Client: The target is the Knr4/Smi1-like domain-containing protein from Actinomycetes.

Target sequence: MTDDPDRPEDTMHWAVEELGRVMRPPAGGGDTVDWEALRAETGWELPVDYRDFVAVYGLGAIGDSIGILTPAFGGYPYEDHLLHGTEWPPEDGTLTWASNEAGDDFLWTCVGEPDEWRVVFRPRNRRGEHQYDMGMAEFLLRLVRREIRPPLGAELEFPATFVSWREEETRLLDEDGDLEGF

Starting binder: MRRREYTREDLRELLRAIQKDEPGLRRWLRENAGIDANYGPFAVYLAAHKVLREIRREIERRR

Folding the sequences together gives this model.
């Protein structure tokens, strides 16, 4: 449990709360990340809605198509998919927070304070970006609710679901053990 | 693509590769599943989880 005096106690970003009502979070929760250590080591400070999304959902994919990039988390040997060892400030002024199998980027333009960063969808072939005046959790919520037209590469099948890769891998390891252990 | 019969050892190897590093995972997918996901570092993990589910289904079918 974090005791961050700079946040109202027990407050979750509104878009993540709403997302939880329409896209079921993993039963075991998301990932536990030491955000203070990440900031101290890299200089990166990340938006509240992203940090809340990671805590609730974690590493995984929406609709088996939009993969959410998270940093390495304690006790699990996943690579840092978010920063790739980079330090603040970003070379291009952007940071990718999600991607799909085509290699398209869901990114922020890192302008202003982290909670002011805005979403851009950037296709890999670089033909036309799609800009949204909102943060990532609101963007995902509106996409899941069909409130915005998805860009090509961000279409979802409905009902939209989230698959936690940590839980998927754990289930598969348990099933493999059951097949061999008995 | 030519069908390859997956085994329990393939499942273990893929899970280990996912949990270790991207170069090993990319190599495993290329050599064992015929997948070359060179579009970005994260695309290979999306592909890997789809292959995990395929392997599980095949193992279950064989009893």
């Amino acid at each position: 449990m974090t005791d961050d005096p700079d946040r109202p106690e027990d407050t979750m970003h509104w878009a993540v709360e709403e997302l939880g009502r329409v896209m079921r979070p993993p039963a075991g929760g998301g990932d536990t990340v030491d955000w203070e250590a990440l900031r101290a080591e890299t200089g990166w400070e990340l938006p509240v809605d992203y940090r809340d999304f990671v805590a609730v959902y974690g590493l995984g994919a929406i609709g088996d198509s939009i993969g959410i990039l998270t940093p390495a988390f304690g006790g699990y040997p996943y690579e840092d998919h978010l920063l790739h060892g980079t330090e603040w400030p970003p070379e291009d002024g952007t940071l990718t927070w999600a991607s799909n199998e085509a290699g398209d980027d869901f990114l922020w333009t890192c302008v202003g304070e982290p909670d002011e960063w805005r979403v851009v969808f950037r296709p890999r072939n670089r033909r036309g970006e799609h800009q949204y005046d909102m943060g990532m959790a609101e963007f995902l919520l509106r996409l899941v609710r069909r409130e915005i037209r998805p860009p090509l590469g961000a279409e979802l099948e409905f009902p939209a679901t989230f698959v936690s890769w940590r839980e998927e891998e754990t289930r598969l390891l348990d099933e493999d053990g059951d097949l061999e252990g008995f | 693509m030519r069908r390859r019969e997956y085994t329990r050892e393939d499942l273990r190897e893929l899970l280990r590769a996912i949990q270790k590093d991207e170069p090993g995972l990319r190599r495993w997918l290329r050599e064992n599943a015929g997948i070359d996901a060179n579009y970005g570092p994260f695309a290979v993990y999306l592909a890997a989880h789809k292959v995990l589910r395929e392997i599980r289904r095949e193992i279950e079918r064989r009893r």

Consultant: All structures here are modeled, so every effect on binding is a prediction rather than a measurement.

Client: What happens with D21Y, E22N and P23A, where the binder's first helix turns into its second?

Consultant: This variant is predicted to bind far worse than the start. Binder D21 and P23 make no lasting target contact, and E22 sits near the like-charged target E79. The variant cannot be placed reliably, so contacts offer no explanation, though the edits may disturb the turn.

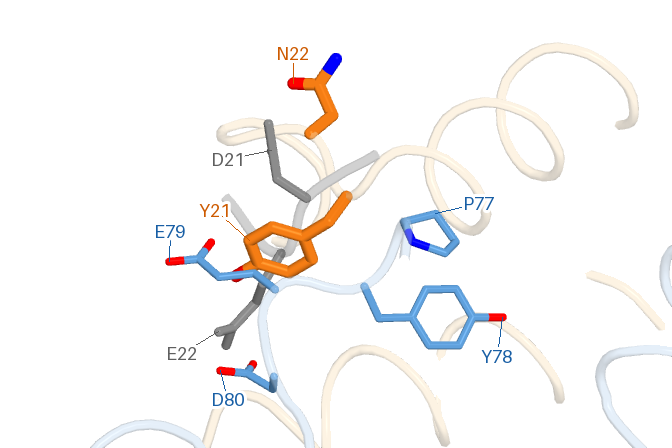
D21Y and E22N near target P77, Y78, E79 and D80, with old side chains gray, new ones orange and target residues blue. These views use one predicted model apiece and draw its polar contacts as dashes; the text counts only contacts that most of the models share.

Client: And L15I with I18H, in the first helix?

Consultant: They are predicted to diminish binding. Binder L15 lies against target E169, L172 and L173, whereas isoleucine keeps only L173. H18 gains contact with target Y78 and a hydrogen bond to E169, but that may not repay the lost packing.

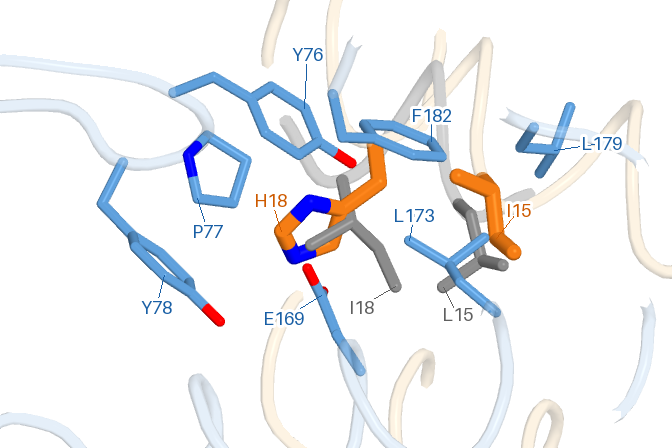
L15I and I18H with target Y78, E169 and L173.

Client: What about Y45F and L46I, in the third helix?

Consultant: The pair is predicted to bind better and becomes the running best. Binder Y45 touches target H81 and W165; without the hydroxyl, F45 nestles among F73, Y76, Y78 and W165. I46 adds target S65, G67 and S99 to leucine's contacts. A closer fit around these aromatic rings is a plausible cause, though the edits are not separated.

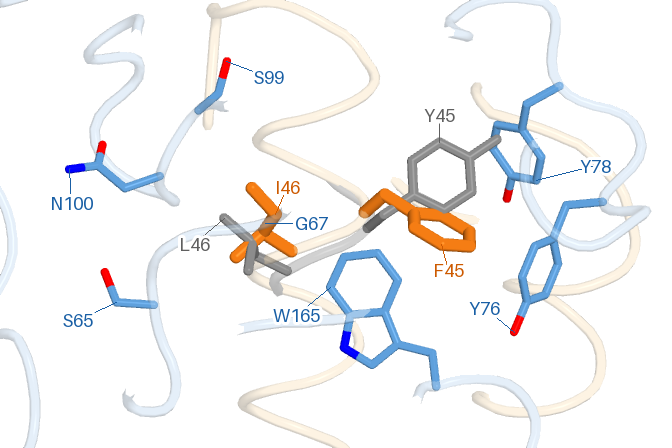
L46I and Y45F among target G67, Y76, Y78, S99 and W165.

Client: How do R12Q and E22D fare on that design?

Consultant: Predicted binding is about the same, so neither is kept. Binder R12 gives up salt bridges to target D176 and D178, and the shorter D22 loses touch with target Y78. Those contacts appear dispensable.

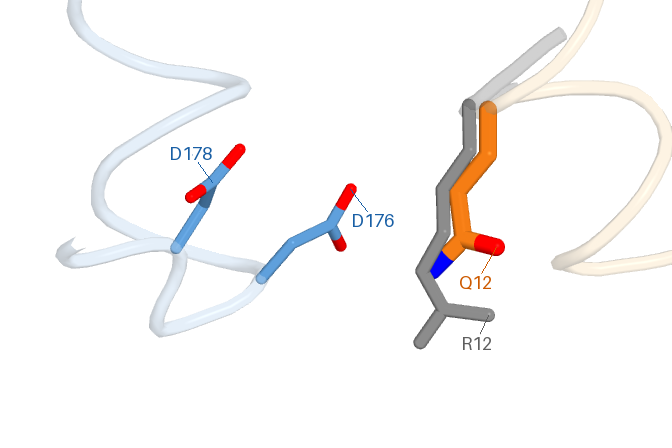
R12Q beside target D176 and D178.

Client: Suppose the binder takes I18K and L25F.

Consultant: Then it is predicted to bind much worse. Binder I18 rests against target Y76, with a backbone hydrogen bond to Y78. Lysine instead forms a hydrogen bond to Y76 and a salt bridge to target E169, while F25 loses leucine's contact with Y78. Polar links seem a poor trade for nonpolar cover on these tyrosines.

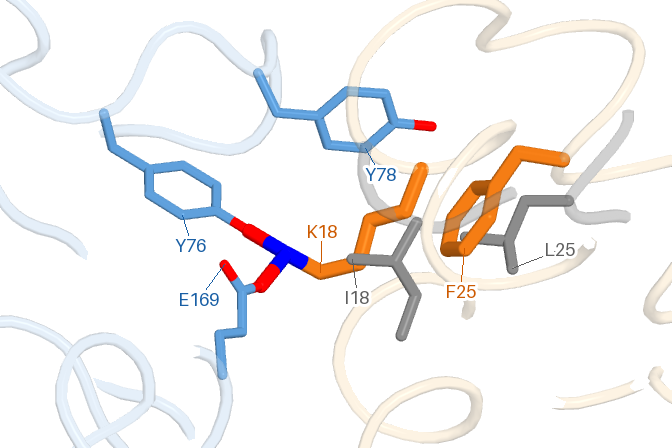
I18K and L25F with target Y76, Y78 and E169.

Client: What do L11M, L15K and I46F do?

Consultant: Together they are predicted to diminish binding. M11 reaches target L172 more fully, but K15 loses target E169 and puts a charge beside L173. The bulky F46 leaves target S99 and E101 for A61, D64 and I66, and binder F42 loses target L59. Either the new charge or crowding could be responsible.

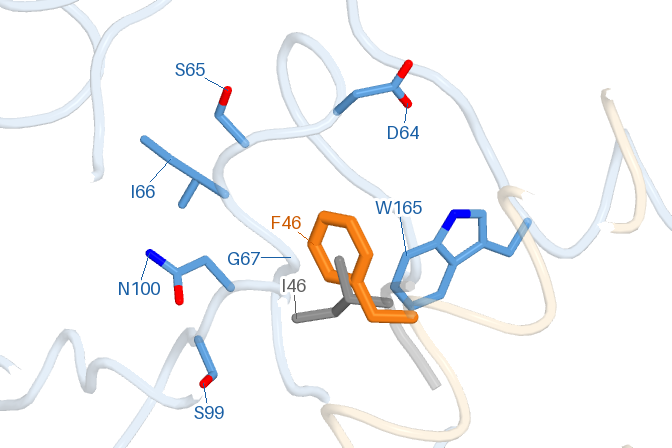
I46F with target D64, S65, I66, G67 and W165.

Client: And D21M, P41N and A43R?

Consultant: The variant is predicted to bind far worse. In the running best, binder D21 grazes target Y78, while P41 and A43, early in the third helix, meet target D80 and E101. No dependable pose emerges after the edits, leaving the cause open.

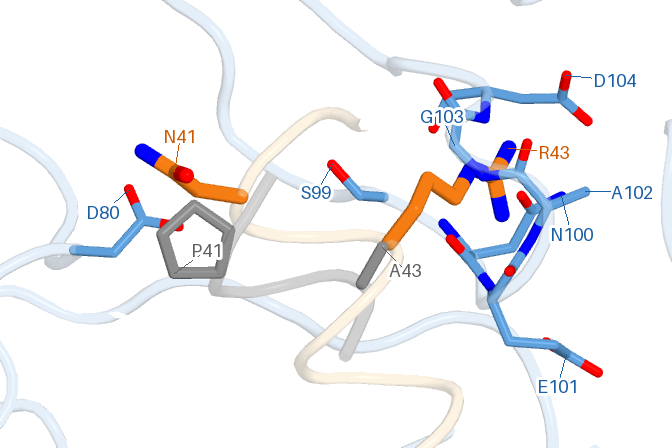
A43R and P41N laid onto the earlier design's pose, near target D80, E101 and G103.

Client: Farther along the third helix, what about L52V and R56Q?

Consultant: These are predicted to boost binding, and both join the running best. Binder R56 sits near target R171, positive against positive. Neutral glutamine hydrogen-bonds to target R171 and E168 while staying against L172. The smaller V52 only brushes L172, so relief of repulsion is the likelier explanation, though neither edit appears alone.

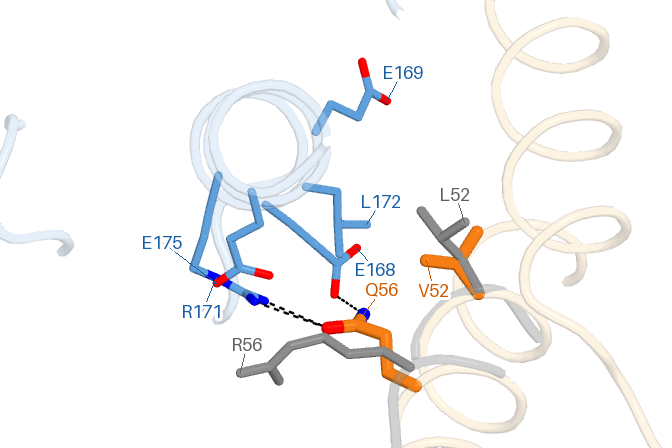
R56Q and L52V with target E168, R171 and L172.

Client: What comes of F45Y, I46L and Q56E?

Consultant: They are predicted to diminish binding sharply. Y45 loses target F73 and Y76, and L46 loses target S99. E56 forms a salt bridge with target R171 but lies near the like-charged E175. With both charges nearby, a neutral residue may fit best, although undoing the earlier edits at 45 and 46 could also explain the drop.

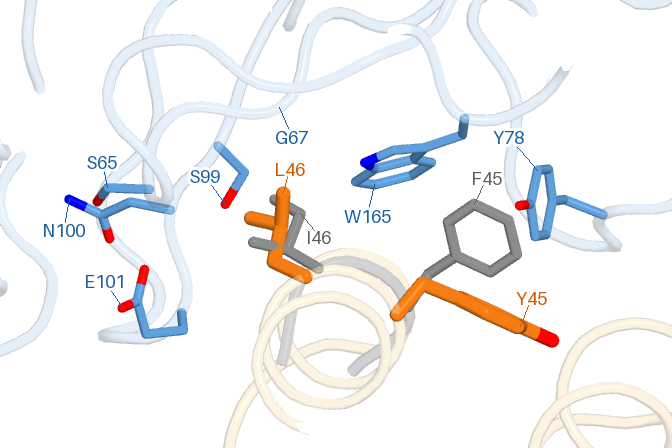
I46L and F45Y with target G67, Y78, S99 and W165.

Client: How about D21L with A47E?

Consultant: Much worse binding is predicted, and the variant finds no trustworthy placement. Beforehand, binder D21 just skims target P77, and A47 skims target E101. Glutamate might repel E101. Also, every variant replacing D21 loses its pose, hinting at a structural role, but each carries other edits.

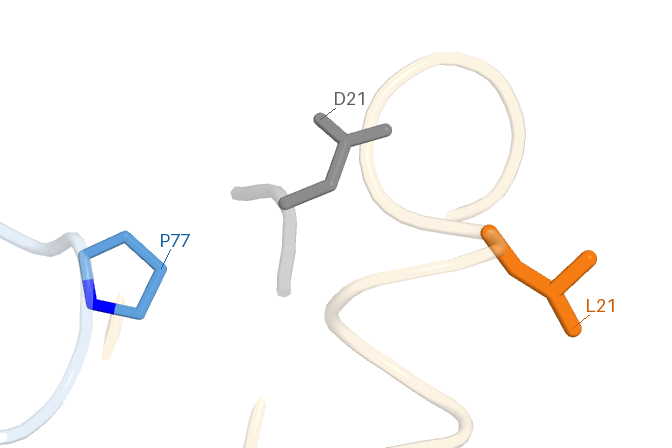
D21L laid onto the earlier design's pose, beside target P77.

Client: And I46L paired with N38D, in the loop before the third helix?

Consultant: That leaves predicted binding essentially unchanged, and the running best stands. D38 loses a faint contact with target R124. L46 keeps target N100 and W165 but lets go of G67, S99 and E101. Leucine thus seems tolerable, which suggests that F45 matters more than I46 in their shared gain.

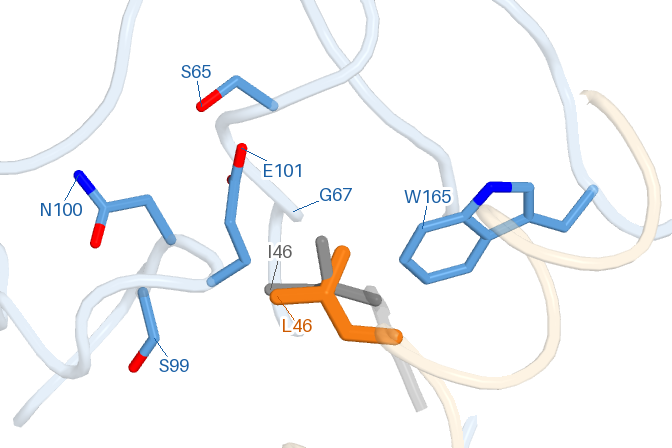
I46L with target G67, S99, N100, E101 and W165.

Client: What is the effect of R8E and F42H?

Consultant: The binder is predicted to bind far worse. Position 8, in the first helix, hardly meets the target either way. Binder F42, however, fills a largely nonpolar pocket of target L59, G67, I68, L69, F73 and W165. The more polar histidine keeps only L69 and shifts toward H84 and T96, so vacating the pocket probably accounts for the loss.

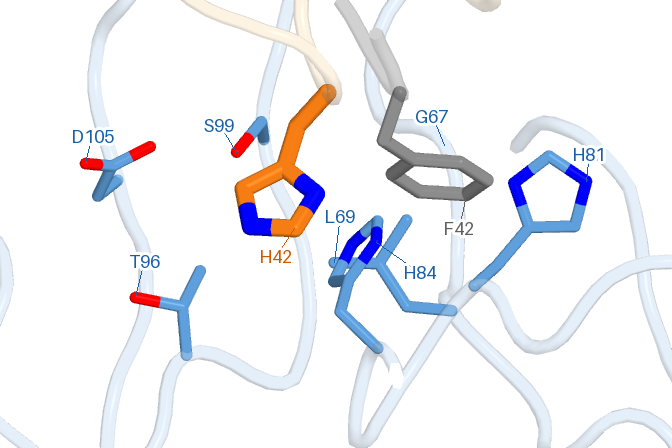
F42H with target G67, L69, H84 and T96.

Client: What about L15V, E22R and A47M?

Consultant: This combination is predicted to bind worse. V15 touches target E169, L172 and L173, and M47 leans on target E101, but R22 loses target Y78. Binder I18 and F45 also lose their links to Y78, so a loosened hold on that tyrosine may outweigh the additions.

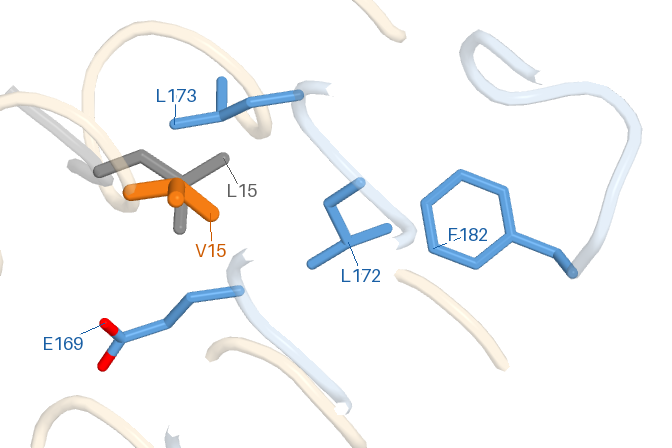
L15V with target E169, L172 and L173.

Client: And L11F with F45R?

Consultant: They are predicted to diminish binding greatly. F11 meets target L172 just as leucine does. R45 gains a hydrogen bond to target Y76 and a salt bridge to E169, but gives up F73 and Y78, and binder F42 loses F73 too. A charged side chain appears ill suited to this aromatic cluster.

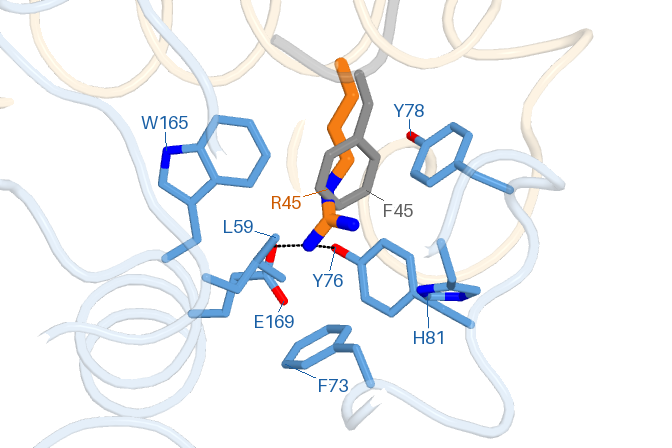
F45R among target F73, Y76, Y78, W165 and E169.

Client: How do Y39F, A43Y and E58R turn out?

Consultant: The variant is predicted to bind better, and all three are kept. Binder A43 scarcely reaches the target, whereas tyrosine lies across target S99, G103 and D105 and hydrogen-bonds to D105. In the preceding loop, F39 stays against target R124 but loses a hydrogen bond to the E101 backbone. R58 makes no persistent contact. The added surface at 43 is the most apparent explanation, though it is not isolated.

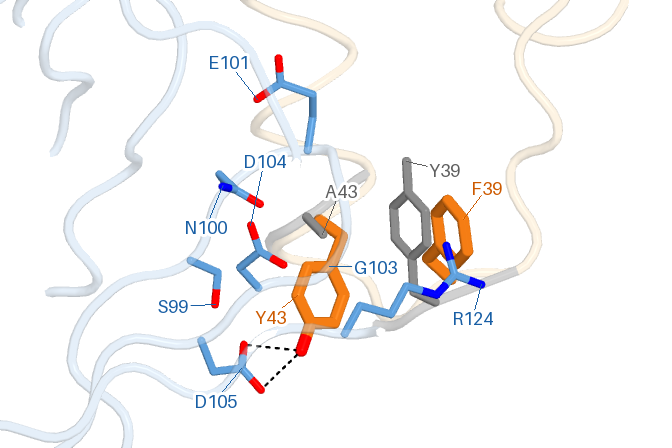
A43Y and Y39F with target S99, G103, D105 and R124.

Client: Which design is best overall?

Consultant: That one, carrying Y39F, A43Y, Y45F, L46I, L52V, R56Q and E58R. It is predicted to bind far better than the start, with a confidently modeled interface.

Final binder: MRRREYTREDLRELLRAIQKDEPGLRRWLRENAGIDANFGPFYVFIAAHKVVREIQRRIERRR

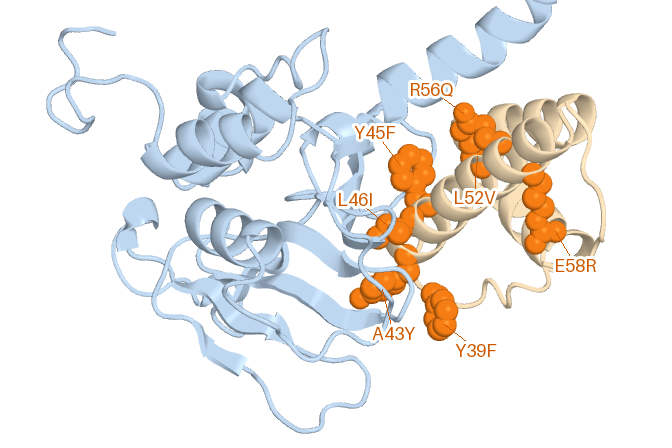
The final complex, with the target pale blue, the binder pale orange and side chains that differ from the start as orange spheres.

Client: So what does this target want from a binder?

Consultant: The predictions favor a nonpolar core on the binder's third helix: phenylalanine at 42 for the pocket around target L69, phenylalanine at 45 among target F73, Y76, Y78 and W165, and isoleucine or leucine at 46. Around it, they favor tyrosine at 43 reaching target D105 and neutral glutamine at 56 beside target R171. On the first helix, they favor keeping L15 against target L172 and L173, and I18 beside target Y78.

Since the edits come in groups, each preference is an inference. The predictions argue against polar or charged replacements at binder 15, 18, 42 and 45, against either charge at 56, and against disturbing the turn around D21. Above all, they disfavor trading nonpolar contact with the target's aromatic residues for a new salt bridge.